An arginine at the end of an exposed β-strand marks this site on an RNA methyltransferase from Solibacillus, with a patch of hydrophobic side chains alongside. In this document, structures and binding effects alike come from computation, and none has been measured.

Target sequence, possibly a single domain: MKKLFEAQNMLSMKQFERLRFDGMYALEQITEQQYACQTDRFHILIEAKKINVQHLFDSGFLLDCESLQKLVIERIS

Starting binder, an 84-residue minibinder: DQNGRGGLELTFKRNEDGELTVSAKPSIEDFSVEEAEELLPFVRELERFFEEALREEGDDDEDLRRILRVLRRAIEALEEAIRQ

Predicted structure:
Amino acid sequence: MKKLFEAQNMLSMKQFERLRFDGMYALEQITEQQYACQTDRFHILIEAKKINVQHLFDSGFLLDCESLQKLVIERIS
Amino acid sequence: DQNGRGGLELTFKRNEDGELTVSAKPSIEDFSVEEAEELLPFVRELERFFEEALREEGDDDEDLRRILRVLRRAIEALEEAIRQ
């Protein structure tokens, strides 16, 4: 069920604690409080009190976040 | 007009009592078809997430209902842009 649109980029969130992205991306930054990456047309920024990267693979990522604070999806100028 | 780059921003705050405040700020009025096609799946997944959160917190959480209205209106706008 999670990948009903397999050809599409998908960002999924569970209980404000787990974020899953499926799709192509380029990693920009990982710190304890910030995770940033770039897709074809968007920067994605995730801010939390603490971020643990569970999995990081070519076509997706899975993060555990303590106290998610911000999710930004912004066009690349 | 001095718009930013556009997209979607969600801000999440829990106060010391554990109450969650969420704000959503879409800025998608000038999106191309390609931009809307790429953003729409993100917004649909966020809507599904907040629908589930509303069920868990109880149907009377006004902040979650407001966020859902914002996300649903953003989805409608993105779908309309794709039809252009």

The binder's first strand pairs with the target strand running from Gln69 to that arginine, Arg75, while its first helix lies across the neighbouring surface. Each mutant is made from, and compared with, the best design so far, called the template.

Problem. Do R5N, F49D and I67M improve the fit to the target?

Solution. No, predicted binding worsens sharply. In the binder's first helix, Phe49 lies against target Met13, Lys14, Gln15 and Phe16, whereas Asp49 reaches only Ser12 and Met13. The binder's loop residue Asn5 hydrogen-bonds to target Glu74 and Ser77, and its Met67 touches target Phe16. These gains may not repay the lost aromatic cover, but no change is tested alone.

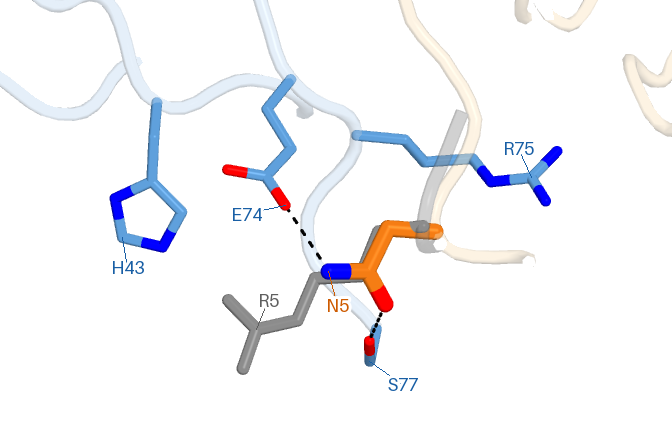
R5N near target Glu74, Arg75 and Ser77, with the old side chain gray, the new one orange and target residues blue. Dashes in these pictures mark polar contacts in a single prediction; a bond that most other predictions lack is treated as absent in the text.

Problem. Should the mutant with R5N, L20I and F49D bind worse than the template?

Solution. Yes, it is predicted to be far worse, and cannot be placed reliably on the target. Binder Leu20, in the second strand, and Phe49 both touch target Phe16 in the template, so altering them together may unsettle that patch.

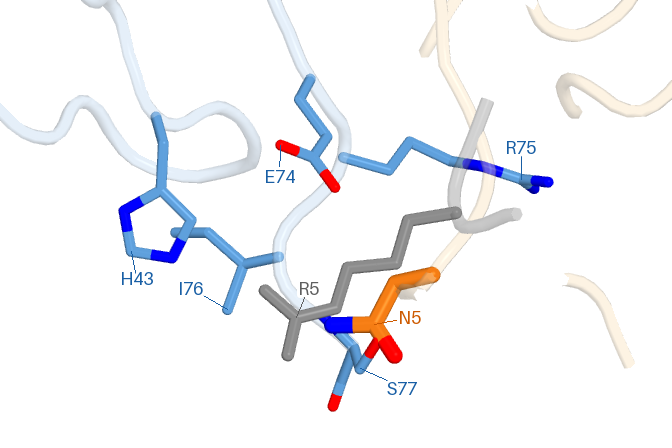
R5N overlaid on the earlier design's pose, near target Glu74 and Arg75.

Problem. Would E16A, F42M and I67M hurt the binder's grip?

Solution. No, they are predicted to improve it, and this mutant becomes the template. In the first helix, binder Met42 keeps Phe42's contacts with target Asn9, Leu11 and Ile73 but gives up Met10, Phe21 and Ile44. Flexible methionine may fit more easily than a rigid ring. Binder Ala16 and Met67 make no lasting target contact, and the contacts alone do not explain the gain.

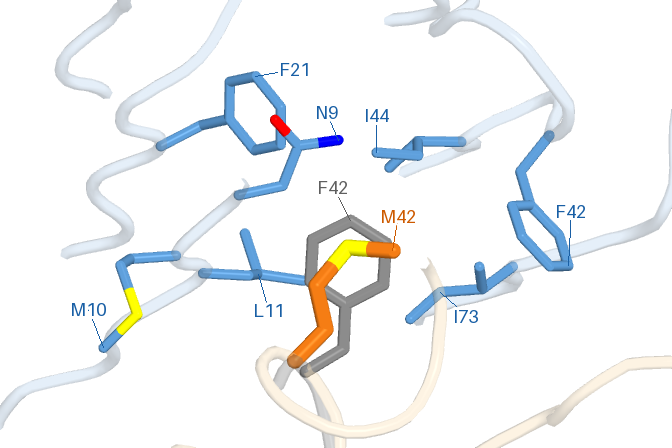
F42M among target Asn9, Met10, Leu11, Phe21, Ile44 and Ile73.

Problem. Do F12G, F49V and I82N make the interface more complementary?

Solution. No, predicted binding falls steeply. Binder Gly12 keeps the backbone hydrogen bond to target Gln69 but loses the ring that nestled against Phe16, Leu68 and Lys70. Glycine also tends to destabilize strands. Binder Val49 covers only target Met13 and Phe16, and Asn82 is off the interface. Lost hydrophobic burial is the likely cost.

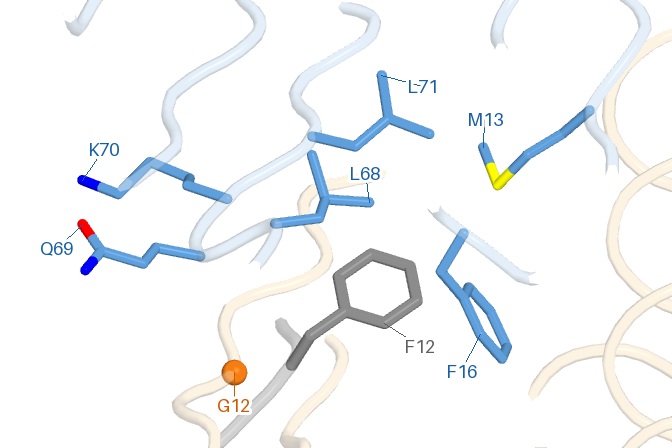
F12G beside target Phe16, Leu68, Gln69 and Lys70.

Problem. In choosing designs to keep, should we expect weaker binding from E35V, L39V and L46Y?

Solution. Yes, much weaker, with no dependable model of the complex. All three lie in the binder's first helix. Valine cannot reproduce Glu35's salt bridge to target Arg75, and has less reach than Leu39, which touches target Phe42 and Ile73. Tyrosine may be too bulky and polar where Leu46 meets target Leu71.

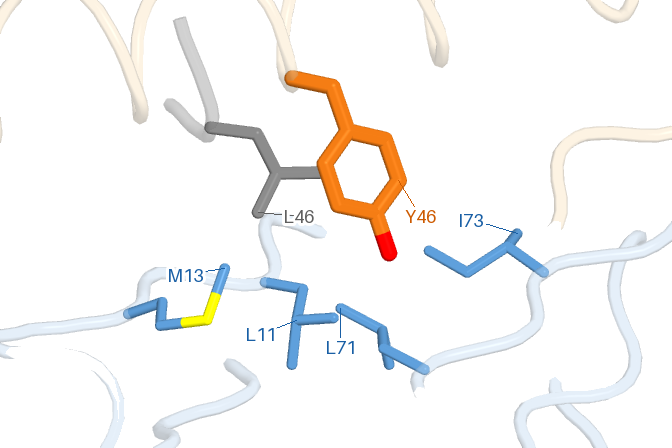
L46Y near target Leu11, Met13, Leu71 and Ile73.

Problem. Would E35D, P41A and E45N loosen the binder's hold?

Solution. No, predicted binding holds about steady, and the template stays. Along the binder's first helix, the shorter Asp35 pairs with target Arg41 instead of Arg75, Ala41 gives up only glancing contacts, and Asn45 still touches target Met10 but loses the hydrogen bond to Ser12. New contacts, such as binder Leu46 with target Leu11, may compensate.

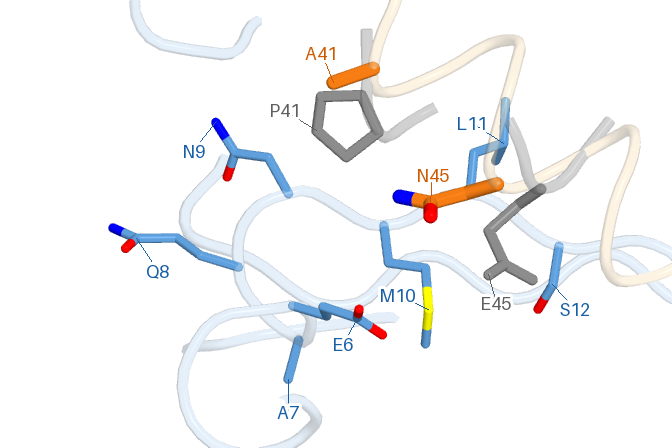
E45N and P41A beside target Gln8, Asn9, Met10 and Ser12.

Problem. Do R5N, D17N and F49D improve the match to the target?

Solution. No, predicted binding is essentially unchanged. Binder Asn5 loses the salt bridge to target Glu74 but hydrogen-bonds to the Arg75 backbone, and Asn17 makes no steady contact. Binder Asp49 bonds to the backbone of target Met13, whose side chain gains cover from binder Leu46 and Phe50. R5N and F49D, earlier part of large losses, are tolerated in this setting.

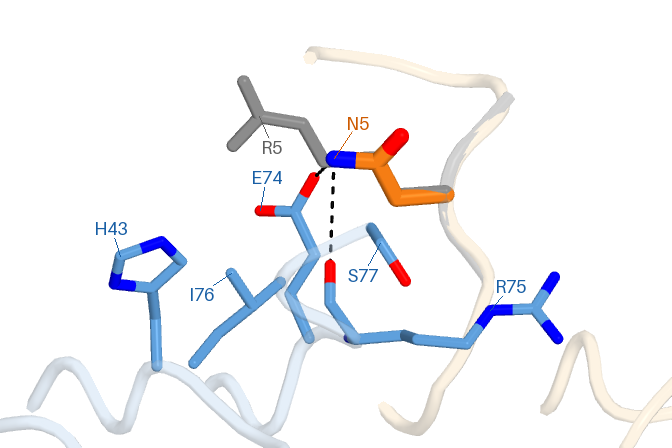
R5N beside target Glu74, Arg75 and Ile76.

Problem. Should the mutant with L8R, P41V and L46H bind less well than the template?

Solution. Yes, far less well by prediction, and its position on the target is uncertain. L8R puts a charge in the binder strand where it pairs with target Ile73, and L46H sets a polar ring by target Leu71. Either could disrupt hydrophobic packing. Binder Pro41 only grazes the target, so its replacement seems a less likely cause.

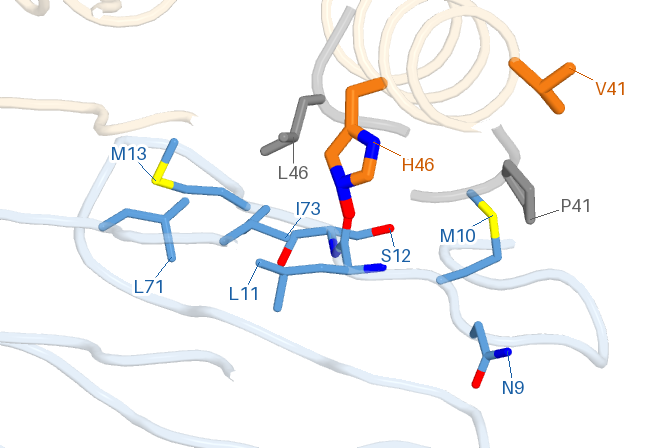
L46H and P41V near target Asn9, Met10, Leu11 and Leu71.

Problem. Would D30K, F31M and F49Q weaken the binder's grip?

Solution. Yes, the predicted loss is large, and no trustworthy bound arrangement emerges. In the template, the binder's loop residues Asp30 and Phe31 meet target Arg75 with a salt bridge and an aromatic ring. Lysine could repel that arginine, and methionine lacks the flat face. F49Q also removes a ring from beside target Phe16.

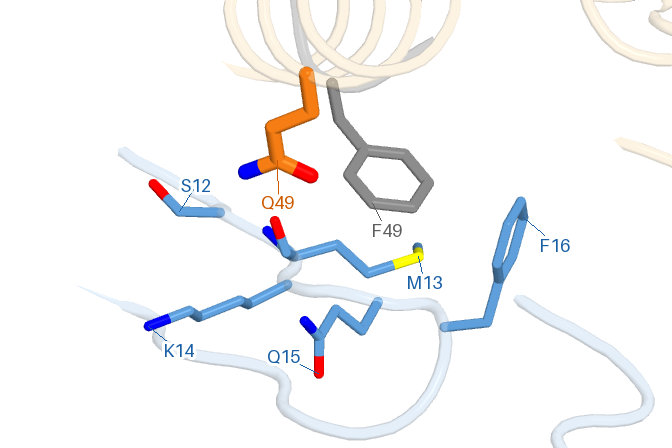
F49Q overlaid on the earlier design's pose, beside target Met13, Lys14, Gln15 and Phe16.

Problem. Do T21Q, D30K and E35D improve complementarity?

Solution. No, predicted binding worsens. Binder Lys30 only brushes target Arg75, and Gln21 makes no steady contact. Binder Asp35 bridges target Arg41 and Arg75, but Glu38 loses its bridge to Arg41. Since an earlier mutant tolerated both E35D and loss of the Asp30 bridge, the added positive charge is a plausible cause.

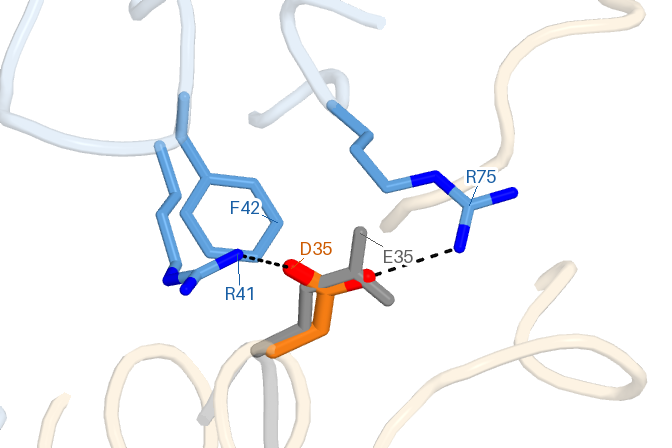
E35D near target Arg41, Phe42 and Arg75.

Problem. Should we expect the mutant with L39V, R44Y and E45N to bind worse?

Solution. Yes, it is predicted to fall below the template. Binder Val39 still touches target Phe42 but no longer reaches Ile73. Binder Asn45 loses the hydrogen bond to target Ser12, and Tyr44 has no lasting contact. E45N was tolerated before, which casts suspicion on valine, a shorter residue and a poorer helix former than leucine.

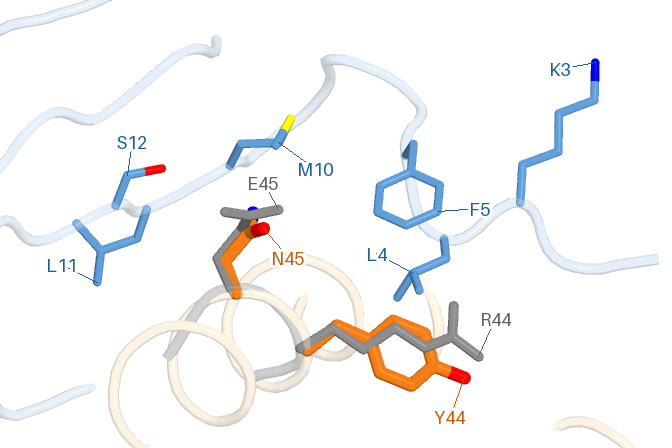
E45N and R44Y near target Met10, Leu11 and Ser12.

Problem. Would R5N, F31M and F49D hurt the binder's hold?

Solution. Yes, they are predicted to weaken it. Binder Met31 keeps contact with target Phe42 but leaves Arg75, and Asp30 loses its salt bridge to that arginine. Binder Asn5 hydrogen-bonds to target Glu74, and Asp49 to the Met13 backbone. R5N and F49D were neutral alongside D17N on this template, so F31M is the likeliest cause.

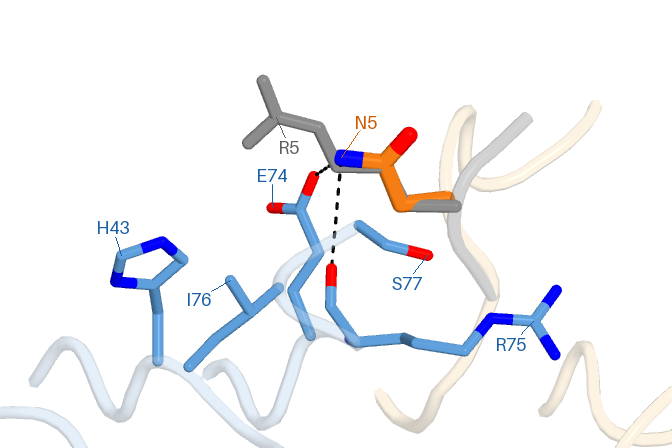
R5N near target Glu74, Arg75 and Ile76.

Problem. Do E34D, F49D and D63S improve the fit at the interface?

Solution. Yes, predicted binding improves, and this mutant becomes the template. In the binder's first helix, Asp34 adds a salt bridge to target Arg41. Asp49 gives up target Gln15 and Phe16 but bridges to Lys14 and hydrogen-bonds to the Met13 backbone. Binder Ser63 makes no steady contact. Charge pairing probably helps, though the Lys14 bridge is not seen with Asp49 in earlier mutants and no single change can be credited.

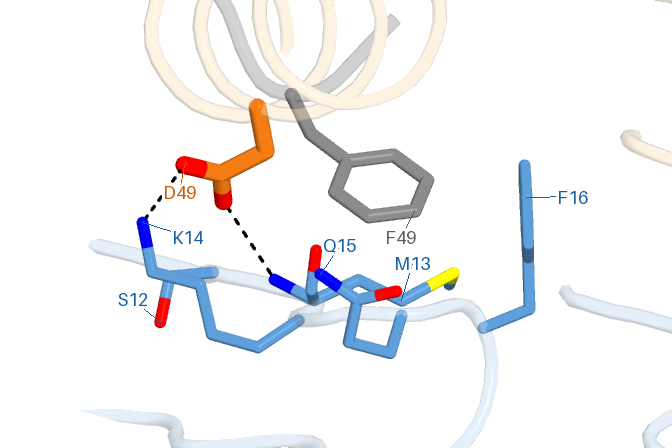
F49D beside target Ser12, Met13, Lys14 and Phe16.

Problem. Should the mutant with N3L, A24P and L64I bind worse than the template?

Solution. Yes, predicted binding is weaker. In the binder's second helix, Ile64 loses Leu64's contact with target Phe16, and elsewhere the bridge from binder Asp49 to target Lys14 disappears. Binder Leu3 and Pro24 have no steady target contact, but proline lacks a backbone hydrogen-bond donor and may distort the second strand.

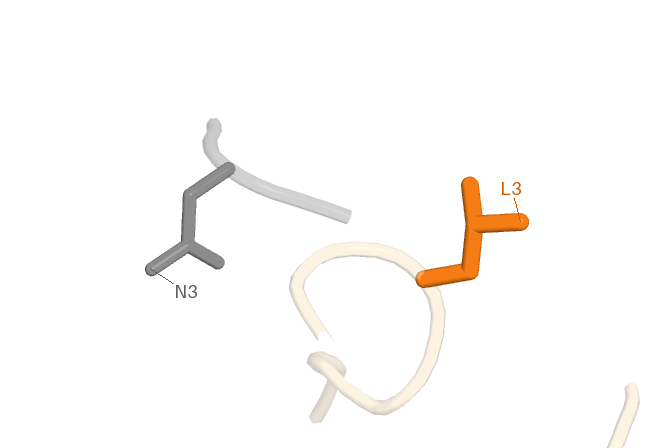
N3L, with the old binder overlaid on the new pose and no target residue near enough to show.

Problem. Would R5N, L10K and E37H hurt the binder's grip?

Solution. Yes, severely by prediction, leaving no credible bound model. Binder Leu10 pairs with the backbone of target Leu71 and rests against its side chain, so lysine there would probably bury a charge. R5N also removes the salt bridge to target Glu74, while binder Glu37 has no steady contact to lose.

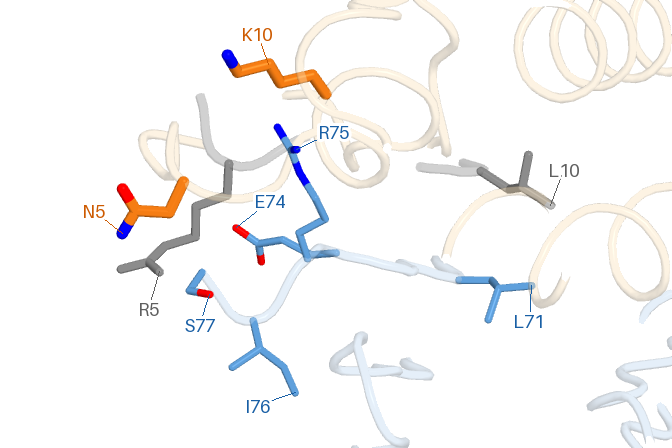
R5N and L10K overlaid on the earlier design's pose, near target Leu71, Glu74 and Arg75.

Problem. Do R5N, F31M and E35D improve complementarity with the target?

Solution. No, predicted binding declines. Binder Asn5 trades the salt bridge to target Glu74 for a hydrogen bond, and Met31 merely skims target Phe42 and Arg75. Binder Asp35 bridges target Arg41 and Arg75, but Glu38 and Asp30 lose their respective bridges to them. The missing ring at position 31 again looks costly.

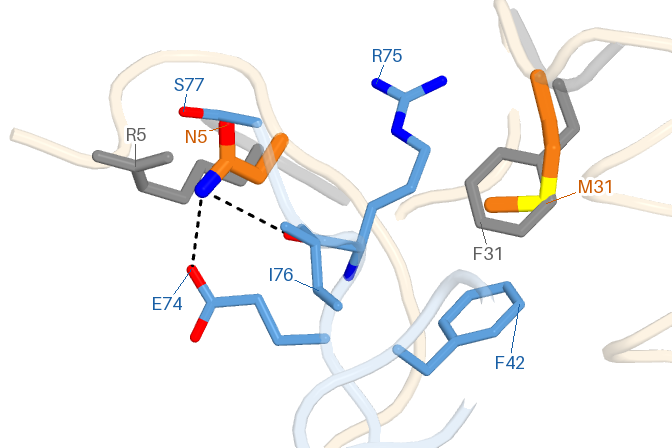
R5N and F31M near target Phe42, Glu74 and Arg75.

The best design overall carries E16A, E34D, F42M, F49D, D63S and I67M. It is predicted to bind better than the start, with a confidently modelled interface.

Final sequence: DQNGRGGLELTFKRNADGELTVSAKPSIEDFSVDEAEELLPMVRELERDFEEALREEGDDDESLRRMLRVLRRAIEALEEAIRQ

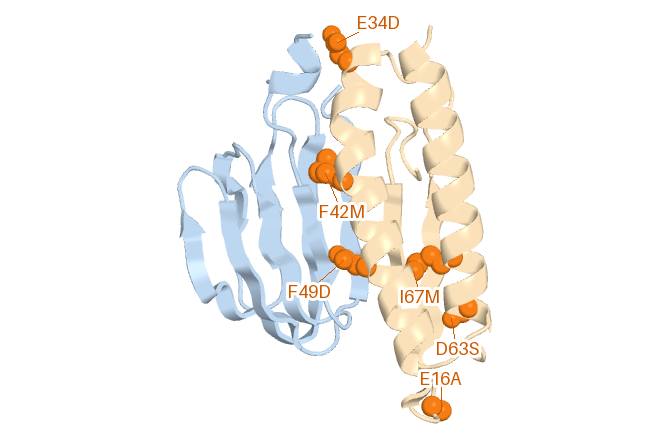
The final complex, with the target pale blue, the binder pale orange and the changed side chains as orange spheres.

The predictions favor a binder strand paired with target Gln69 to Arg75 and backed by hydrophobic side chains: binder Leu10 and Leu46 against target Leu71, Leu39 against target Phe42 and Ile73, Met42 against target Leu11, and Phe12, Leu20, Phe50 and Leu64 around target Phe16.

At the rim, they favor complementary charges. Target Arg75 takes binder Asp30 and Glu35 along with the ring of Phe31, target Arg41 takes Asp34 and Glu38, and target Glu74 takes Arg5. Binder Asp49 suits target Lys14, though its value depends on the accompanying changes.

Because changes always come in groups, the cautions are inferences. The predictions argue against charges at binder positions 8 and 10, polar rings at 46, shortened side chains at 12 and 39, proline in the second strand, lysine at 30 and loss of the aromatic ring at 31.